# Fitting a nanobody to a DUF86 domain-containing protein

The site on this DUF86 domain-containing protein poses a mixed chemical problem. Its largely helical surface sets hydrophobic side chains among lysines, arginines and glutamates, so a binder must cover nonpolar patches while accommodating charges of both signs. All structures and binding effects here are computed, not measured.

Target sequence: MSKRGDVEFLRDIQEAIRRIRSYIEDMSYNGFLKDLKTEDAVVRNIEIIGEAVKNLSLDFKEKHDKIEWKKIAGTRDKIIHFYFGVNWDIVWDIIKNRLPVLEEEIQRLIEKEFEGVR

Starting nanobody (VHH): QVQLQESGGGLEQAGDSLRLSCAASGLTSSIKASGWFRQAPGKEREFVAYIRNDDGITYYTNSVKGRFTISRDNAKNTVYLQMNSLKPEDTAVYYCARIRGGFWYPTSPDDEYWGQGTQVTVSS

Here is the predicted structure of the unmutated complex.
Amino acid sequence: MSKRGDVEFLRDIQEAIRRIRSYIEDMSYNGFLKDLKTEDAVVRNIEIIGEAVKNLSLDFKEKHDKIEWKKIAGTRDKIIHFYFGVNWDIVWDIIKNRLPVLEEEIQRLIEKEFEGVR
Amino acid sequence: QVQLQESGGGLEQAGDSLRLSCAASGLTSSIKASGWFRQAPGKEREFVAYIRNDDGITYYTNSVKGRFTISRDNAKNTVYLQMNSLKPEDTAVYYCARIRGGFWYPTSPDDEYWGQGTQVTVSS
């Protein structure tokens, strides 16, 4: 896979994060739990992030192995339980407390590795 | 397996500065990142600052950018939070976290170690 392919997947991750942030803007956790459309939209964008990570080249992910690519790609499996549905406590912690770090990581990777494509 | 000792909390006035410390002992070679979280009365615990141990890259929640600085002293296995320009809204119990299994989500209690917390109170 070319380096151009990797930057496109990184930009897909950025867009999915931007959408999640927009969806939950000014929302409390209790409000989130009652908003079924927002819940569905958030889970879909978490899946989009995971799929984009799976499409990143192995060489790229090995070069940047400080990022937890495997955990990020497996987020859907972590948050969905066959018998109990979605674990919204985990979803909420990810989108409020973990995504901001990932967003900056992805931005720094784009700047560092794809200077001519910014 | 990792023991954390937080210190430096106290009562301050708005505009003052305070430095929190979090010393770690035990099997600290497995720690990959460190962070500070806080919990104000009646609110959820929230992320404040995070530093990766191997490259020192830092991250901050928006409400503290430009005012707080996370740093580390590898020789002392200690992480600091320098809090400048304190506001009453910074009043909270501050918790140090040390992360072995990575930041994205914990998979077991052994992937994250937490301090007992130190109170920071900022009066107007």

Residues are numbered sequentially along each chain, not by an antibody scheme. Mutations are always in the nanobody. Each trial is compared with the reference, the best design so far, which is initially the starting sequence.

## Trial 1

Problem: True or false: compared with the reference, D54R changes predicted binding very little.

Solution: False; predicted binding deteriorates sharply. D54, in CDR2, packs against target K66 and forms a salt bridge with it. Arginine puts a positive charge beside that lysine, and repulsion may explain why the variant has no reliable placement. D54 stays.

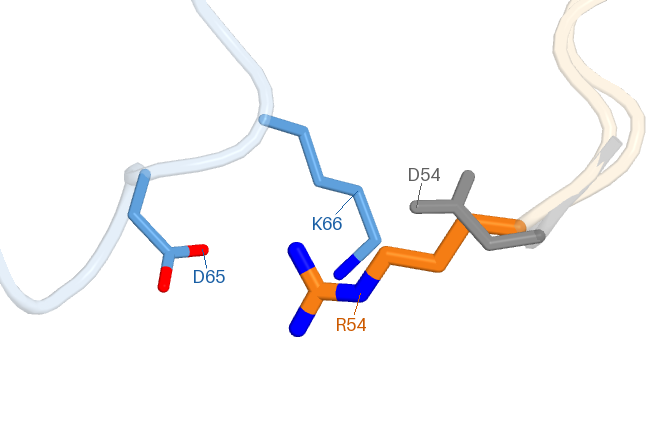
D54R, overlaid on the reference pose near target D65 and K66, with the old side chain gray, the new one orange and target residues blue. The close-ups each come from a single predicted structure, whose polar contacts are dashed; the text follows the consensus of the predictions, so the two can differ.

## Trial 2

Problem: Suppose we introduce F103Y. What happens to binding?

Solution: Predicted binding decreases greatly. F103, in CDR3, lies against target R98 and V101, while its backbone hydrogen-bonds to target E68 and R98. Tyrosine adds only a hydroxyl, yet the binding mode becomes uncertain. Perhaps the ring's tip has no room or partner for a polar group. F103 stays.

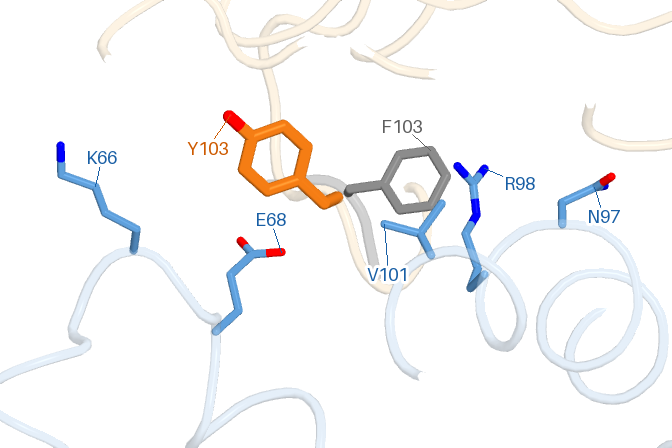
F103Y with target K66, E68, N97, R98 and V101.

## Trial 3

Problem: Is Y59K+G102D harmful or helpful?

Solution: Very harmful, the prediction suggests. Y59 in CDR2 covers target V101, E104, E105 and R108 and hydrogen-bonds to E105, whereas G102 in CDR3 only grazes target E68 and K71. No dependable pose emerges. Lysine gives up the broad ring and aspartate may repel target E68, so either could be responsible. Neither is kept.

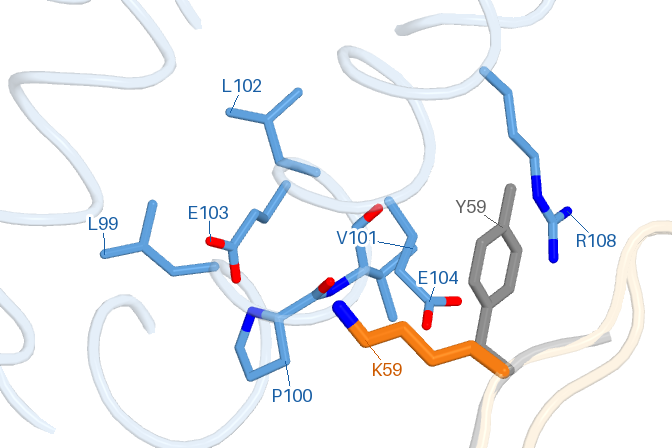
Y59K, overlaid on the reference pose near target V101, E104 and R108.

## Trial 4

Problem: What does I99S+G101S do to the strength of the complex?

Solution: It strengthens the modelled complex greatly. The contacts at these CDR3 positions do not explain why: residue 99 makes no lasting target contact before or after, and S101 keeps glycine's backbone hydrogen bond to target K71. The pair may favor the loop's bound shape, but neither mutation can be credited alone. Both enter the reference.

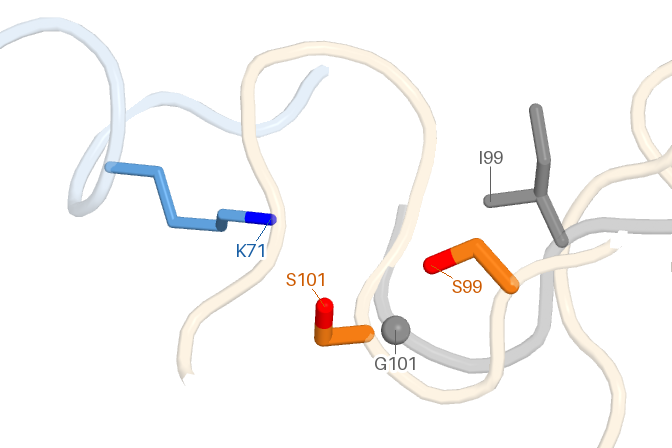
I99S+G101S with target K71.

## Trial 5

Problem: True or false: Y50V+Y105P leaves predicted binding about the same.

Solution: False; it deteriorates severely, and the predicted pose is unreliable. Y50 in CDR2 rests on target V101. Y105 in CDR3 packs against target K71 and K78 and hydrogen-bonds with K71. Valine shortens the reach, while proline removes both a ring and a backbone NH; either might undermine the fit. Both tyrosines stay.

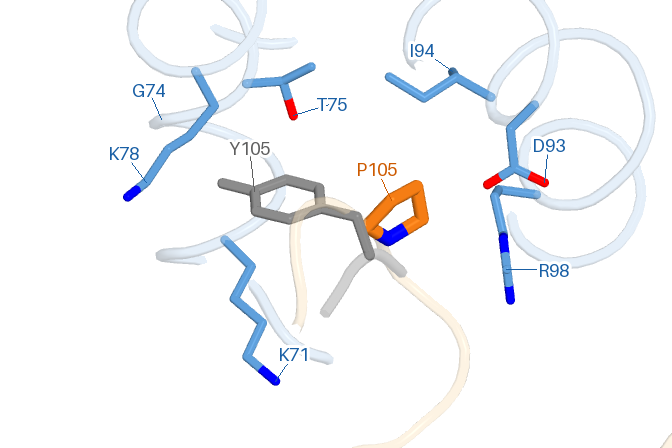
Y105P with target residues including K71, T75 and K78.

## Trial 6

Problem: If we make Y50W, what happens to binding?

Solution: Predicted binding falls steeply. Tryptophan is aromatic, like the tyrosine that meets target V101, but the variant finds no convincing position on the target. The larger ring system may crowd this spot, suggesting that shape matters as well as aromaticity. The reference is unchanged.

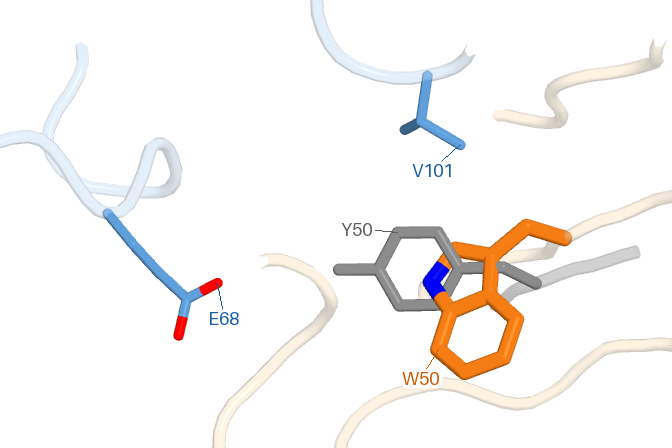
Y50W with target E68 and V101.

## Trial 7

Problem: Does F103Y+Y105W harm or help?

Solution: It apparently does great harm to predicted binding. Both CDR3 rings grow, one beside target R98 and V101, the other beside target K71 and K78, and their new contacts cannot be trusted. F103Y already fares badly alone, so this says little about W105. Both are discarded.

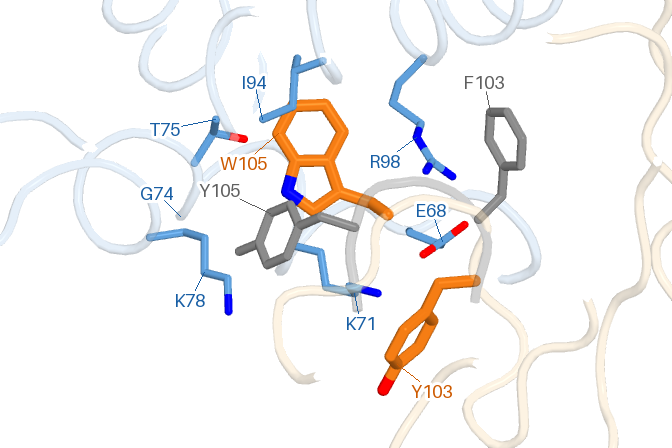
F103Y+Y105W, overlaid on the reference pose near target K71, K78 and R98.

## Trial 8

Problem: What does T28I+I57M do to the strength of the complex?

Solution: It is predicted to strengthen it. In CDR2, I57 only brushes target R108, whereas M57 packs against it. Flexible methionine suits the hydrocarbon portion of an arginine, which offers a plausible explanation. Residue 28, in CDR1, has no persistent target contact in either form, though an indirect contribution remains possible. Both join the reference.

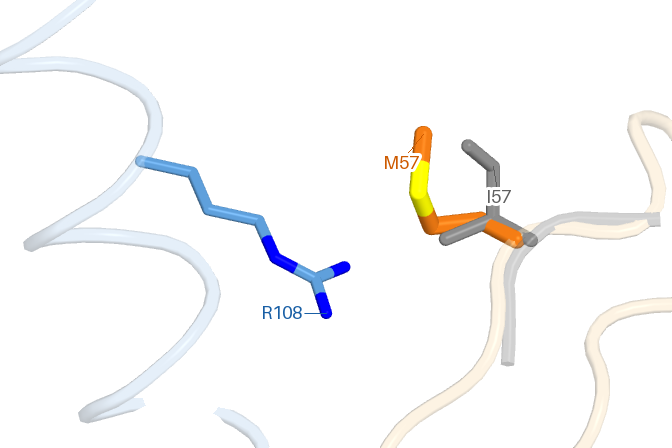
I57M with target R108.

## Trial 9

Problem: True or false: S101R+F103Q has little effect on predicted binding.

Solution: False; predicted binding deteriorates markedly, with no trustworthy pose. S101 hydrogen-bonds through its backbone to target K71, so arginine brings a like charge near that lysine. Glutamine replaces the ring lying on target R98 and V101 with a polar amide. Either could be costly, and neither is retained.

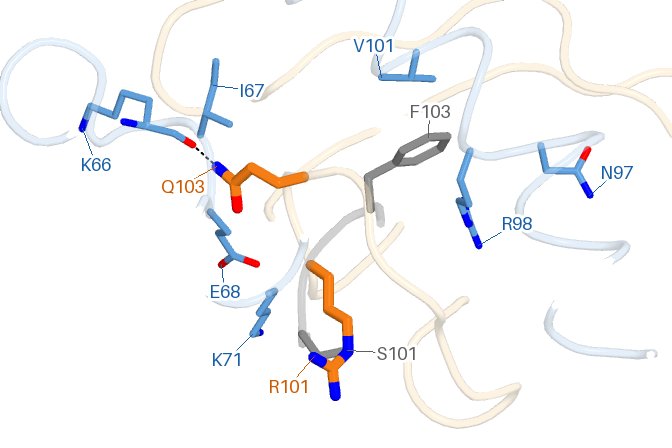
S101R+F103Q with target residues including K71, R98 and V101.

## Trial 10

Problem: Say we introduce R52S+E112Q. What happens to binding?

Solution: Predicted binding drops a long way. R52 in CDR2 packs on target K66 and pairs with target E105, while E112 in CDR3 pairs with target R98. The mutations remove the charges behind both salt bridges, and the pose becomes doubtful. Their separate costs are unknown. The reference stands.

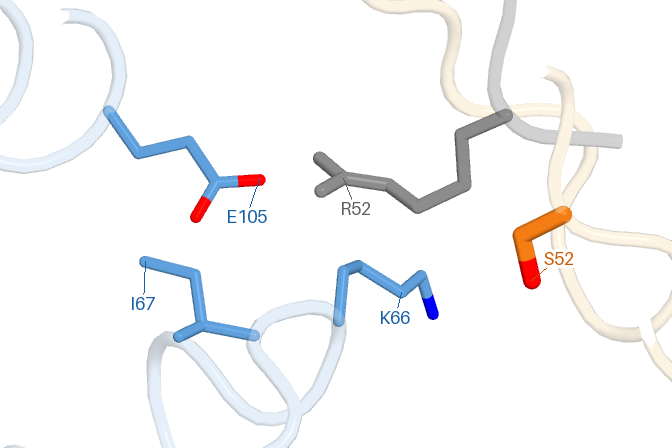
R52S with target K66, I67 and E105.

## Trial 11

Problem: Is G102K+Y105Q harmful or helpful?

Solution: Strongly harmful, according to the prediction. Lysine adds bulk and charge where glycine skims target E68 and K71, and glutamine removes the ring against target K71 and K78. The variant cannot be placed with confidence, possibly because of loop strain, lost packing or both. The pair is dropped.

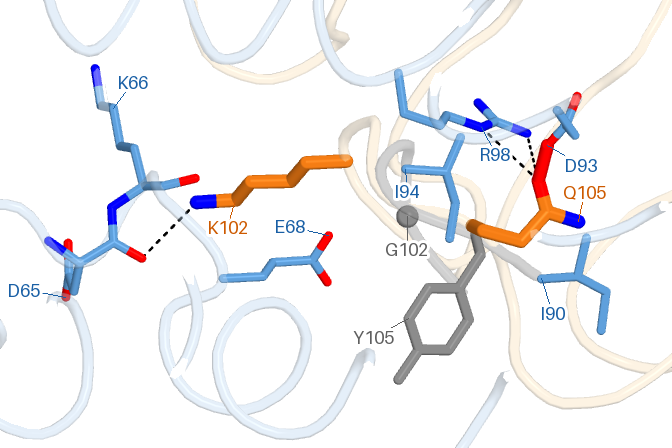
G102K+Y105Q with target residues including K66, E68, I94 and R98.

## Trial 12

Problem: How does D54Q affect the strength of the complex?

Solution: It strengthens the predicted complex. In the current reference, D54 packs on target K66 without the original salt bridge, and Q54 keeps that packing. Elsewhere, nanobody P106 loses a backbone hydrogen bond to target K78, and nanobody E112 loses its salt bridge to target R98, so the contacts do not explain the gain. Together with D54R, this suggests that position 54 needs no negative charge but tolerates a positive one poorly. Q54 enters the reference.

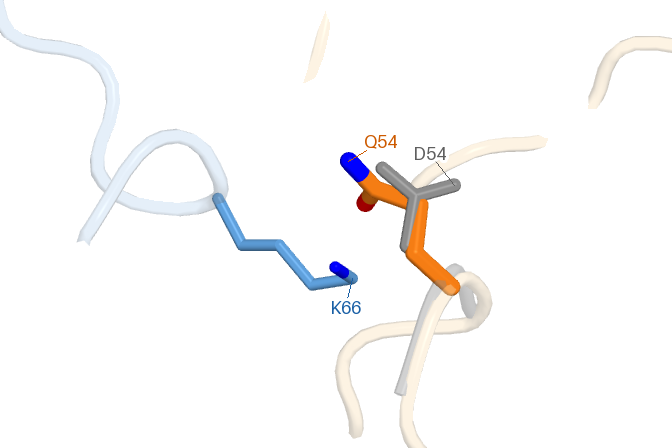
D54Q with target K66.

## Trial 13

Problem: True or false: F103L+Y105F changes predicted binding very little.

Solution: False; predicted binding deteriorates. L103 keeps the backbone hydrogen bonds to target E68 and R98 but loses the packing on target R98 and V101. F105 still meets target K78 and gains target I94, but gives up its packing and hydrogen bonds with target K71. Hydrophobicity alone seems insufficient, although the blame cannot be divided. Neither mutation is kept.

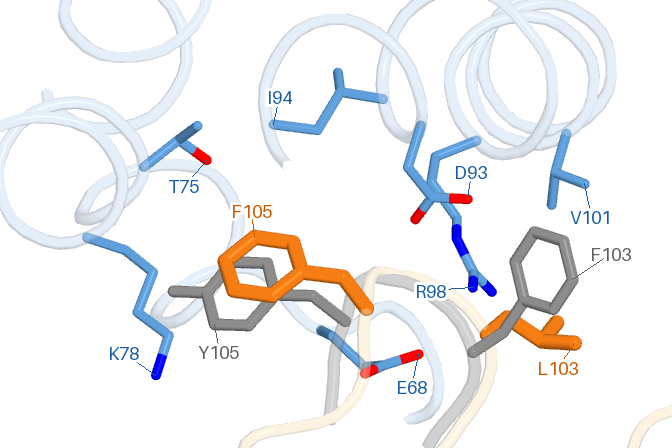
F103L+Y105F with target residues including K78, I94, R98 and V101.

## Trial 14

Problem: Suppose we make Y59S+S101V. What happens to binding?

Solution: Predicted binding decreases sharply, leaving no clear binding mode. Serine keeps a hydroxyl but is probably too short to replace Y59 across target V101, E104, E105 and R108. Valine's branching might also disturb the backbone that bonds to target K71. The two effects cannot be separated, and the reference stands.

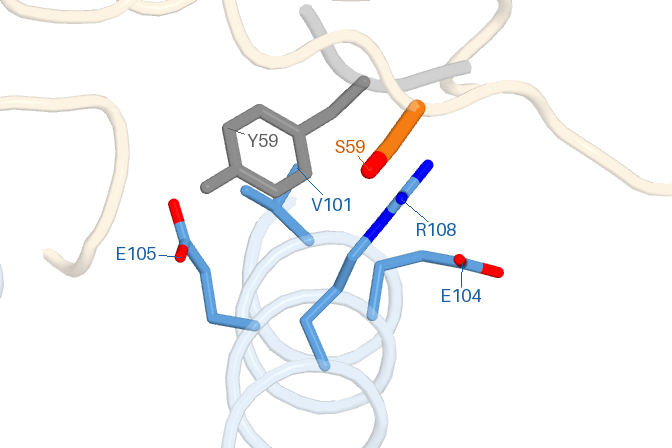
Y59S with target V101, E104, E105 and R108.

## Trial 15

Problem: Is R52I+G102Y a help or a harm?

Solution: A large harm, as modelled. R52 now hydrogen-bonds to the backbone of target K66, besides packing on it and pairing with target E105. Isoleucine can supply neither polar interaction, and tyrosine may crowd the loop near target E68 and K71. No credible pose is available to distinguish these explanations. Both are set aside.

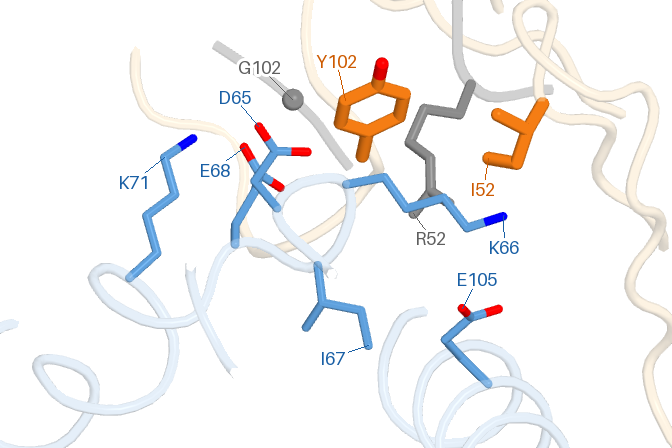
R52I+G102Y with target residues including K66, E68, K71 and E105.

## Trial 16

Problem: What does F103K+Y105L do to the strength of the complex?

Solution: It is predicted to weaken it greatly, and the placement is uncertain. Lysine puts a positive charge where F103 meets target R98 and V101. Leucine lacks the flat ring and hydroxyl that Y105 presents near target K71 and K78. Either mismatch could matter. The reference keeps both rings.

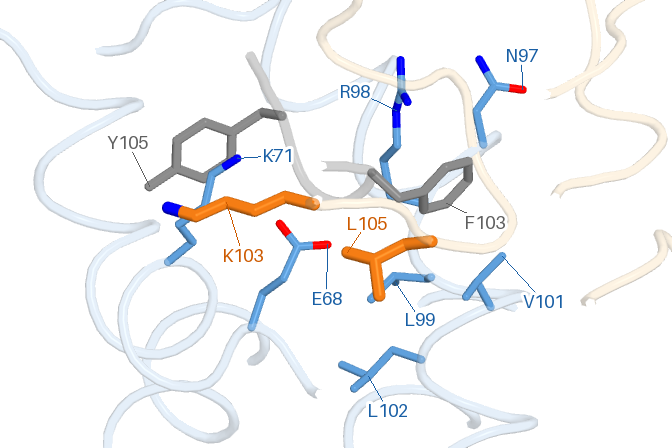
F103K+Y105L, overlaid on the reference pose near target K71, R98 and V101.

## Trial 17

Problem: True or false: F103Y+Y105H makes little difference to predicted binding.

Solution: False; predicted binding deteriorates greatly, without a reliable pose. Histidine offers target K71 and K78 a smaller, more polar ring. However, the added hydroxyl at position 103, near target R98 and V101, could account for the loss by itself, as trial 2 suggests. Neither mutation is adopted.

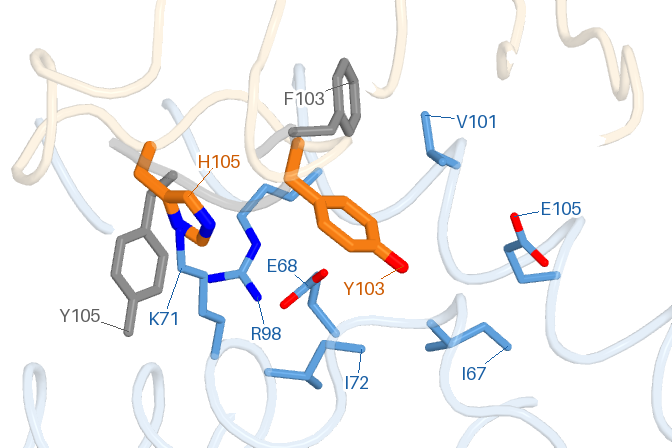
F103Y+Y105H with target residues including E68, K71, R98 and V101.

## What this target wants from a binder

The best design is the reference from trial 12, carrying T28I+D54Q+I57M+I99S+G101S. It is predicted to bind far better than the start, with a confidently modelled interface.

Final nanobody: QVQLQESGGGLEQAGDSLRLSCAASGLISSIKASGWFRQAPGKEREFVAYIRNQDGMTYYTNSVKGRFTISRDNAKNTVYLQMNSLKPEDTAVYYCARSRSGFWYPTSPDDEYWGQGTQVTVSS

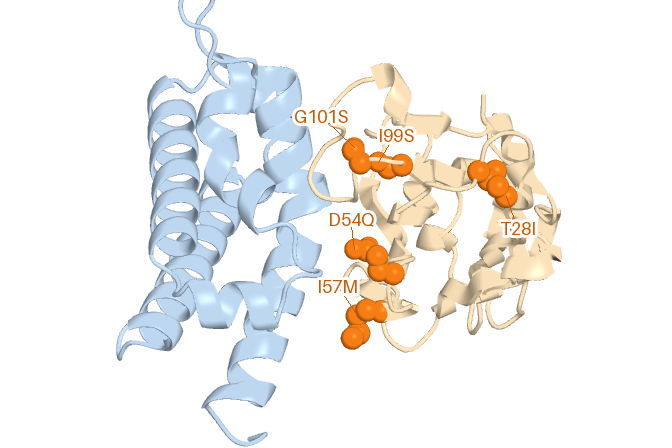
The final complex, with the target pale blue, the nanobody pale orange and side chains that differ from the start as orange spheres.

The predictions favor an aromatic run in CDR3. F103 covers target R98 and V101, and Y105 lies along target K71 and K78. Between them, W104 packs among target K71, I72, I94, R98, L99 and L102 and hydrogen-bonds to target T75; it is never mutated, so its importance is inferred from contacts. Small residues, S99, S101 and G102, precede these rings in the best design.

In CDR2, the predictions favor Y50 against target V101, positive R52 opposite target E105, neutral Q54 beside target K66, flexible M57 on target R108, and the broad ring of Y59 across the neighboring helix surface. The framework adds untested support: F37 and F47 meet target N97, E44 hydrogen-bonds to target Y29 and W92, and K65 pairs with target E104.

The clearest things to avoid are D54R, F103Y and Y50W, each predicted to be very costly alone. Replacing R52, Y59, G102 or Y105, or enlarging S101, also fares poorly, but only paired mutations test these, so the warnings are less certain. Overall, the predictions favor keeping the aromatic contacts intact and making modest changes around them.